Researcher: The target is hydrogenase maturation factor HypA from Thermicanus.

Target sequence: MNRREFLRELKKSLIDTVKEVSLPFLEEDAKKIEETIDRLIGVTWVSTGIRGKLEGEHVESVRLGKKEFFLYKKNKEETRGVENRCPQCGSLLHYLSYQRRLKCLSCDKDFHLDTEEGELRLTSAPMKQEEEIWFIGVKKDA

Starting minibinder: QNEEKFIKIFLRLFEIFKKLKEAIKNGILSKDEGKILKKDIKNLMKKILKLMKELIEENVSDKETRKILLEFIEKFQ

Predicted complex (target, then binder):
């Protein structure tokens, strides 16, 4: 087991264990440990500036520095983000709202938002909300 | 009932703590990286032990049973 896999499994095991107890002061301690693990893995949480609830089928576009992201719900449950760039050619992506797909018109490849599958191979970033503000988990620059 | 739930939770955290110690020993994590996580997880375990002790003192009326359970808890403090 490598370092990254160990840290992810440790985080999952801790979160699952603490949720069974449902005590507020344990949740705060678990959150601190989770943030430490995320930092060790190399994830940085960046504010999107978006407040409130992201509704089921809504897709939001946000610019964070030099990058633009699409924010969406996977399976109407989990909020995710992907960069608005084709990893093969660098073109901007097109959102096909009726199909819930992002498409690179140059490569003719697509990515389905609910399954996160398709010929367009995007890496989705995790999202979290603190005090009603959405944050996106981005890897540190290479 | 509630005591059993907290015992299960404590044992899960103890297992997590042991895996962390093994990861440091095997070089998967550095000693410095592991130290912070060990401290925080140990503090969480201590809070659960305190709750378990309180529940035993409040809810276990049989003196012999209470003594055995409290002695078990002291081994982890």
């Amino acid at each position: 087991m490598n370092r990254r896999e160990f840290l992810r499994e440790l985080k999952k095991s801790l979160i699952d264990t603490v949720k069974e107890v449902s005590l507020p002061f344990l949740e705060e301690d678990a959150k601190k440990i989770e943030e430490t693990i995320d930092r060790l893995i190399g994830v940085t949480w960046v504010s999107t500036g978006i407040r409130g609830k992201l509704e089921g089928e809504h897709v939001e576009s946000v610019r964070l520095g030099k990058k633009e992201f699409f924010l969406y719900k996977k399976n109407k449950e989990e909020t995710r983000g992907v960069e608005n760039r084709c990893p093969q050619c660098g073109s901007l992506l097109h959102y096909l709202s009726y199909q819930r797909r992002l498409k690179c018109l140059s490569c003719d490849k697509d990515f389905h938002l609910d399954t996160e599958e398709g010929e367009l191979r995007l890496t989705s970033a995790p999202m979290k909300q603190e005090e009603e503000i959405w944050f996106i988990g981005v890897k540190k620059d290479a | 009932q509630n005591e059993e739930k907290f015992i299960k939770i404590f044992l899960r955290l103890f297992e997590i703590f042991k895996k962390l110690k093994e990861a440091i020993k095997n070089g998967i994590l550095s000693k410095d990286e592991g130290k912070i996580l060990k401290k925080d997880i140990k503090n969480l375990m201590k809070k659960i032990l305190k709750l378990m002790k309180e529940l035993i003192e409040e809810n276990v009326s049989d003196k012999e049973t209470r003594k055995i359970l409290l002695e078990f808890i002291e081994k982890f403090q």

Modeller: All structures and outcomes here are computed predictions, and none has been confirmed by experiment.

Researcher: What does R12->S do in the binder's first helix?

Modeller: It scores below the starting design, which remains the current lead. Arginine lies against target T17, whereas with serine the binder cannot be placed reliably. A long side chain may help seat this helix.

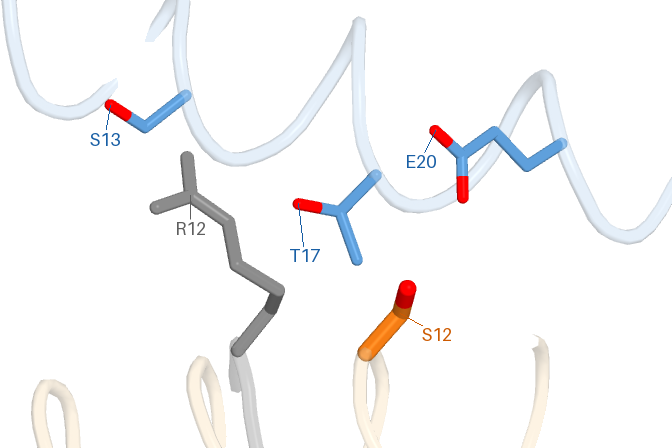
R12->S, overlaid on the earlier pose near target S13, T17 and E20, with the old side chain gray, the new one orange and target residues blue. Here and below, any dashes link polar atoms that lie close in one sampled model; the text goes by what most predictions agree on, which may be fewer bonds.

Researcher: How about I9->N + D40->L, one substitution in each helix?

Modeller: The modelled interaction gets weaker. Asparagine touches target T17, E20 and V21 just as isoleucine does, while leucine keeps aspartate's contact with target I33 and adds T36. A polar amide may suit the hydrophobic valine poorly, but either substitution could be responsible.

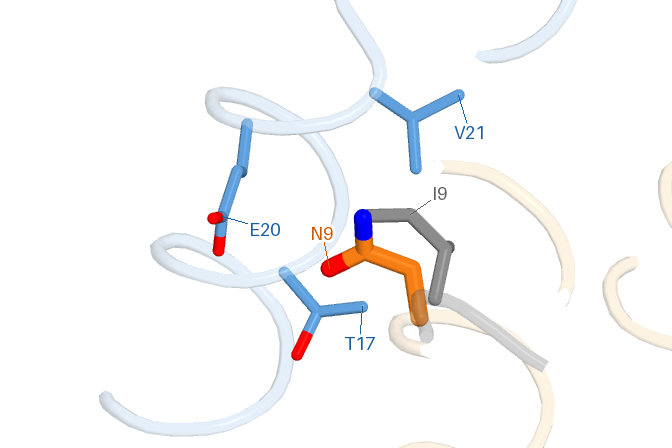
I9->N beside target T17, E20 and V21.

Researcher: And L37->V + D40->F, both in the second helix?

Modeller: That pair is predicted to be damaging. In the current lead, binder L37 nestles against target T36, I37 and L40, and binder D40 meets target I33. The mutant has no dependable placement. Valine may be too short or phenylalanine too bulky, and their effects cannot be separated.

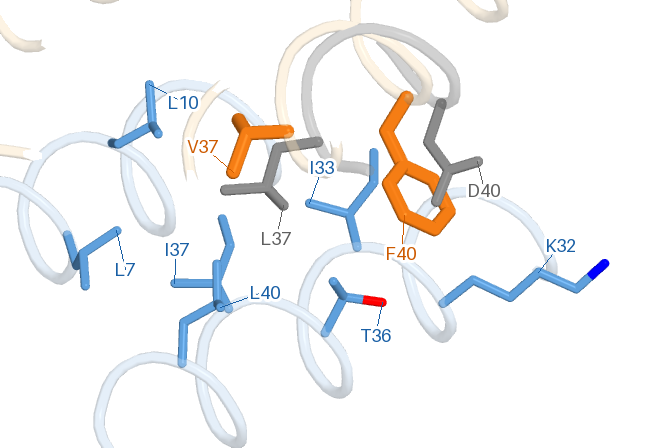
L37->V + D40->F with target residues including I33, T36, I37 and L40.

Researcher: What happens with F6->I in the binder's first helix?

Modeller: It is predicted to be tolerated, scoring about the same, so the current lead stays. Phenylalanine rests on target V21 and L23, which isoleucine only grazes. Elsewhere, binder K5 reaches target E20 and binder L29 leaves target R3. The aromatic ring appears dispensable.

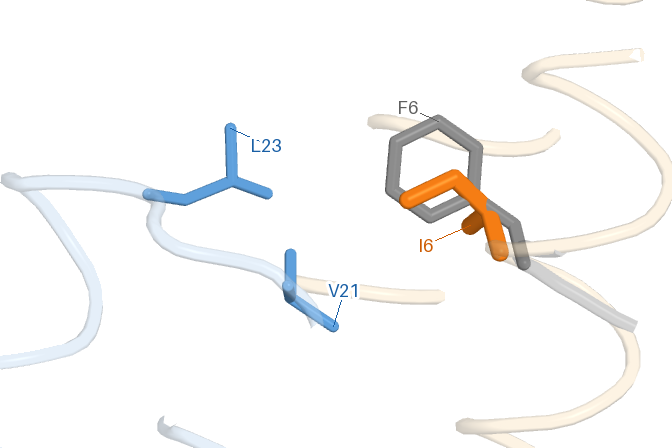
F6->I beside target V21 and L23.

Researcher: What about L37->Q alone?

Modeller: It scores far below the current lead. Leucine's fit against target T36, I37 and L40 gives way to an uncertain binding arrangement. Glutamine is similar in size but polar, which suggests that this largely hydrophobic patch needs a nonpolar partner.

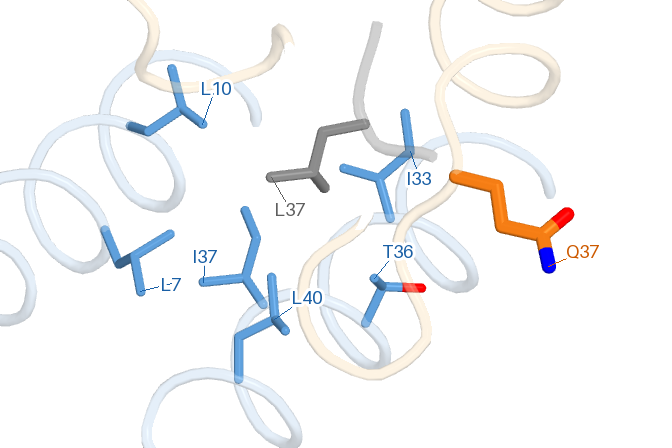
L37->Q, overlaid on the earlier pose, among target L7, L10, I33, T36, I37 and L40.

Researcher: How does E33->D + L51->Y in the second helix fare?

Modeller: It is predicted to strengthen binding and becomes the current lead. The shorter aspartate preserves glutamate's salt bridge to target R3 and its contact with target L40. Tyrosine settles against target L23 and F25, which leucine hardly reaches. Binder R12 also gains a hydrogen bond to target T17 and contacts with E20 and V21, though other first-helix contacts go. The ring's broader surface is a plausible cause, but neither substitution is seen alone.

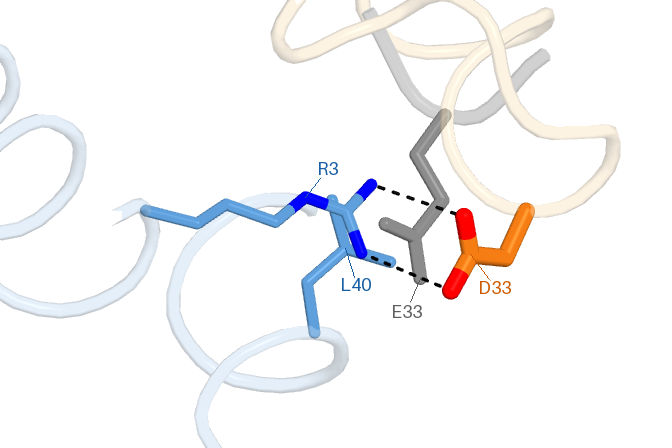
E33->D near target R3 and L40, with the old binder overlaid on the new pose.

Researcher: From there, what does K19->S do?

Modeller: It scores below the current lead. This first-helix lysine lies along target L10 and S13 and hydrogen-bonds to S13, while serine only brushes target F6 and L10. Serine can form hydrogen bonds too, but probably lacks the reach here.

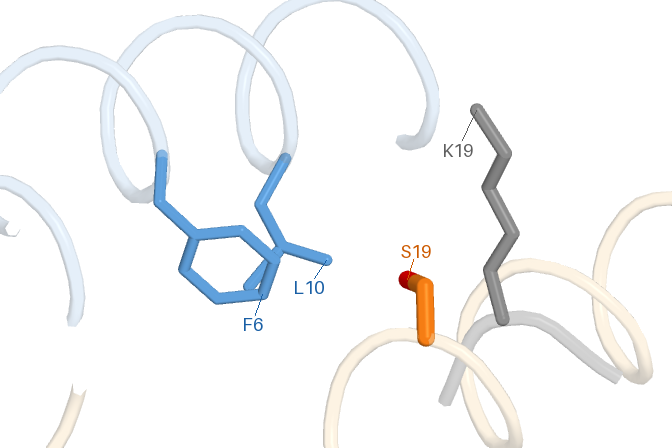
K19->S near target F6 and L10, with the old binder overlaid on the new pose.

Researcher: And L13->M + K39->R?

Modeller: Together they are predicted to weaken binding. In the first helix, leucine skims target L23 and L26, and methionine skims T17 instead. Position 39 in the second helix makes no lasting contact either way. Binder R12 loses its hydrogen bond to target T17 and its contacts with E20 and V21, so the cost may be indirect.

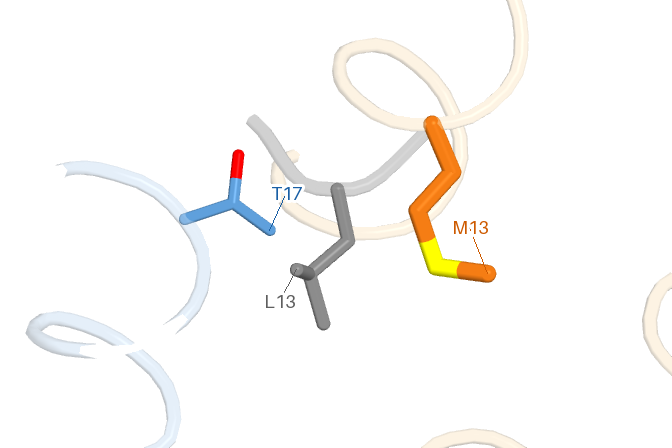
L13->M near target T17, with the old binder overlaid on the new pose.

Researcher: What comes of M45->F in the second helix?

Modeller: The modelled interaction weakens. Methionine has no consistent target partner, and phenylalanine finds one in L14. However, binder R12 and I16 both lose their packing against target T17. The ring may shift how the helices sit, so an added contact need not be a net gain.

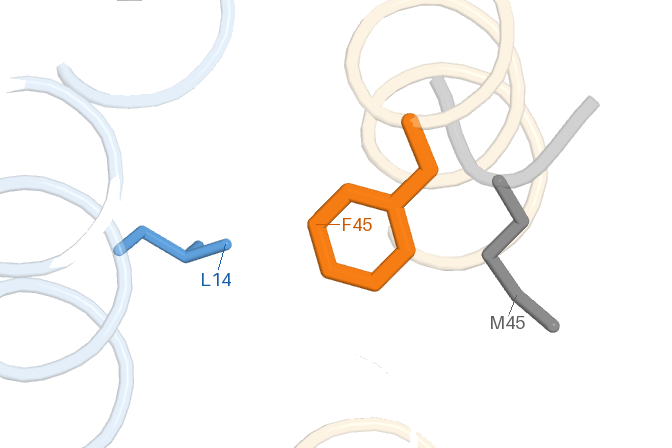
M45->F beside target L14.

Researcher: How about K47->L, further along that helix?

Modeller: This substitution is predicted to be damaging. Lysine forms a salt bridge with target D29 and leans on F25. Leucine meets target K32 and I33 instead, with the binder sitting differently. The charge pair probably helps hold the helix in register.

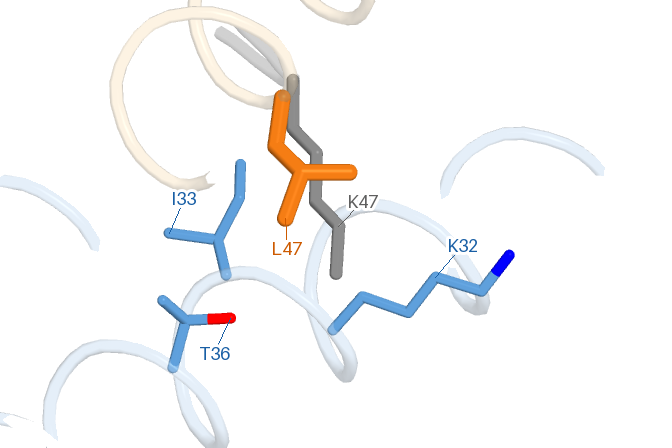
K47->L near target K32, I33 and T36, with the old binder overlaid on the new pose.

Researcher: What does Y51->H do?

Modeller: The mutant scores below the current lead. Tyrosine spans target L23 and F25, but histidine retains only F25, and binder R12 loses its hydrogen bond to target T17. The smaller, more polar ring seems to cover this hydrophobic pair less well.

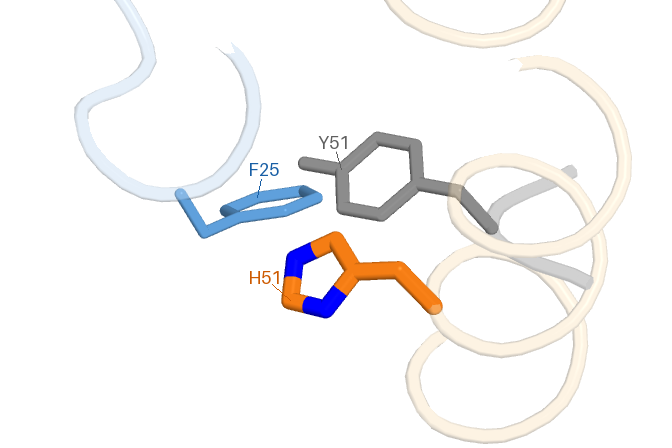
Y51->H near target F25, with the old binder overlaid on the new pose.

Researcher: And I48->M, a helical turn away?

Modeller: The modelled interaction gets stronger, making this mutant the current lead. Isoleucine only grazes target F25, whereas methionine rests against V21. Binder F6, I9 and L13 also gain contacts with target V21, E20 and T17 respectively, although binder R12 and I16 give up some. A flexible, unbranched side chain may reach this surface more easily.

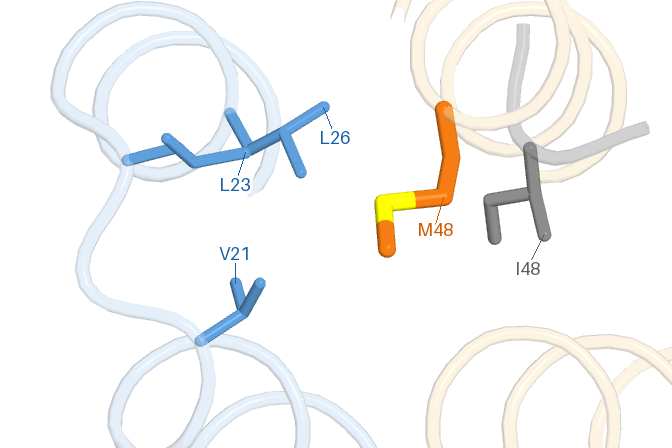
I48->M among target V21, L23 and L26.

Researcher: What is the effect of D33->Q + N43->G in the second helix?

Modeller: Predicted binding weakens. Glutamine still touches target L40, but the salt bridge to target R3 becomes a hydrogen bond. Glycine gives up asparagine's faint contact with target D29 and tends to destabilize helices. The lost charge, the looser backbone or both could matter.

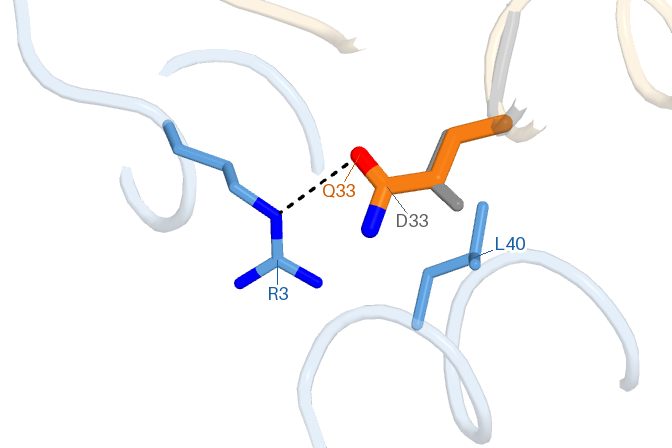
D33->Q beside target R3 and L40.

Researcher: How does K5->R, early in the first helix, compare?

Modeller: It scores about level with the current lead and is not carried forward. Lysine scarcely meets target E20, while arginine hydrogen-bonds to its backbone. Binder M48 gains target L26 and binder I41 loses target I33, with no evident net benefit.

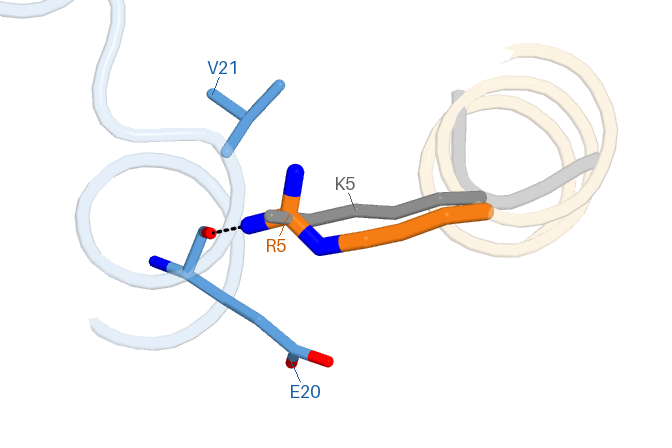
K5->R beside target E20 and V21.

Researcher: What about R12->Y?

Modeller: The modelled interaction gets much weaker. In the current lead, arginine lies against target T17 and forms a salt bridge with E20. Tyrosine loses that bridge and makes only glancing contact with T17. Since serine also scores lower here, the position seems to favor reach combined with positive charge.

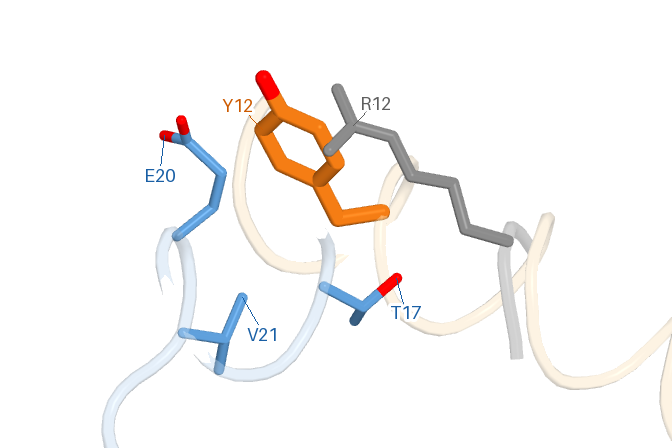
R12->Y near target T17, E20 and V21, with the old binder overlaid on the new pose.

Researcher: And D40->Q?

Modeller: It is predicted to be advantageous and joins the current lead. Glutamine keeps aspartate's contact with target I33 and adds a hydrogen bond to T36. Its extra length probably brings the amide within reach of the threonine hydroxyl. Leucine and phenylalanine side chains cannot make that bond, though both appear here only in double mutants.

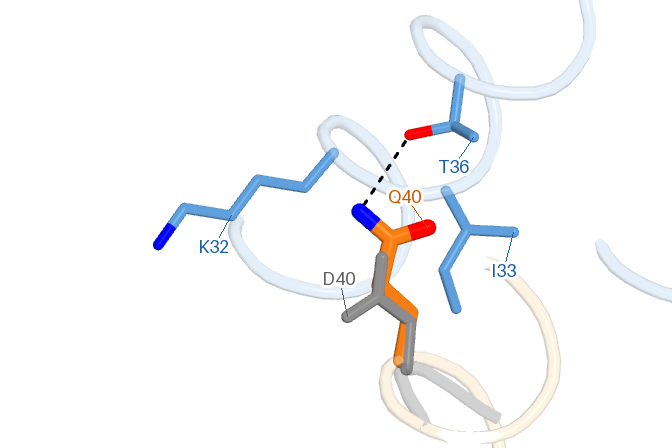
D40->Q among target K32, I33 and T36.

Researcher: What happens with L37->A?

Modeller: It is predicted to weaken binding sharply. Leucine covers target T36, I37 and L40, while alanine just brushes L10 and L40. Binder Q40 also loses its contact with target I33 and its hydrogen bond to T36. Read alongside L37->Q, this suggests the site needs both bulk and hydrophobicity.

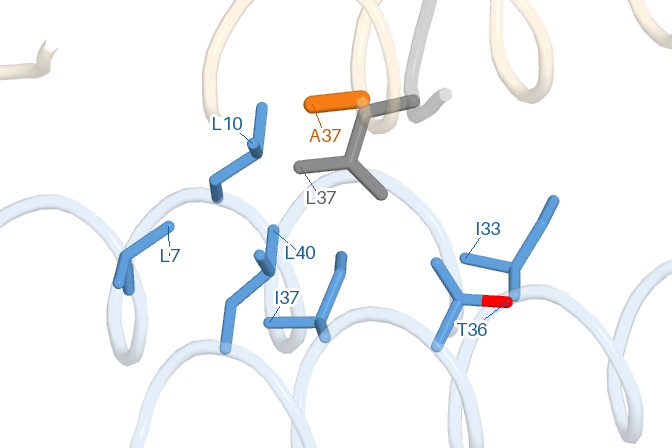
L37->A among target L7, L10, I33, T36, I37 and L40.

Researcher: How does L13->F fare?

Modeller: It scores below the current lead. Both side chains touch target T17, so that contact does not explain the result. Binder F6, I9 and I16 lose target V21, E20 and L10 respectively while other contacts form, hinting that the larger ring nudges the first helix.

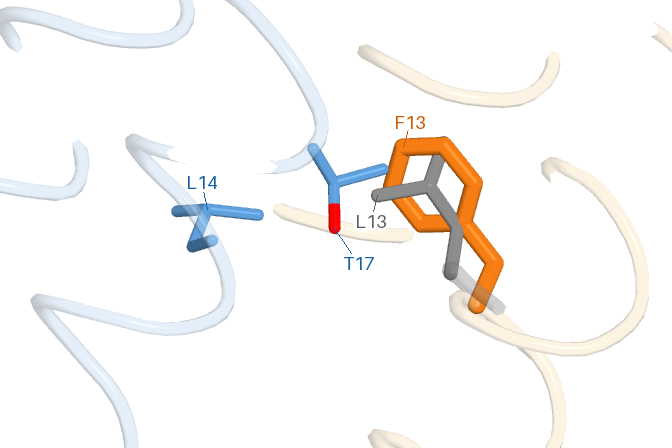
L13->F beside target L14 and T17.

Researcher: And F17->R + M48->I?

Modeller: The pair is predicted to be severely damaging. Binder position 48 trades target V21 for L26, undoing an earlier favorable substitution, and binder I41 loses target I33. Position 17 in the first helix has no stable target contact before or after. Arginine there might disturb the binder's own hydrophobic core, but its share of the loss is unknown.

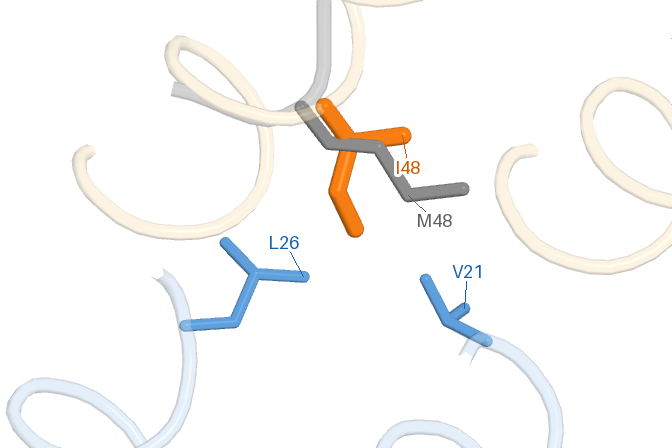
M48->I beside target V21 and L26.

Researcher: Which design comes out best overall?

Modeller: The one carrying E33->D + D40->Q + I48->M + L51->Y. It scores far above the start, and its interface is predicted with confidence.

Final sequence: QNEEKFIKIFLRLFEIFKKLKEAIKNGILSKDDGKILKKQIKNLMKKMLKYMKELIEENVSDKETRKILLEFIEKFQ

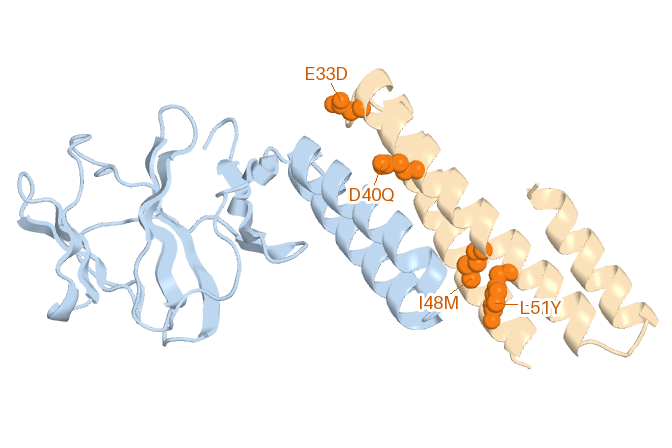
The final complex, with the target pale blue, the binder pale orange and side chains that differ from the start as orange spheres.

Researcher: So what does this target want from a binder?

Modeller: The predictions favor a hydrophobic face across two helices, held by a few polar anchors. On the binder's second helix, that means leucine at 37 against target T36, I37 and L40, flexible methionine at 48 against target V21, and tyrosine at 51 across target L23 and F25. Binder I41 and L44 add nonpolar cover for target I33. The favored polar residues are an acid at 33 for target R3, glutamine at 40 for target T36, and lysine at 47 for target D29.

On the first helix, they favor arginine at 12 for target T17 and E20, leucine at 13, and lysine over serine at 19. Binder I9 and I16 extend the hydrophobic face, while binder L20, A23 and the loop residue I28 gather around target F6.

The predictions argue most strongly against a tiny or polar residue at binder position 37, tyrosine at 12, and F17->R combined with M48->I. They also disfavor removing the charge at 47, histidine at 51, and phenylalanine at 13 or 45, even where new contacts appear.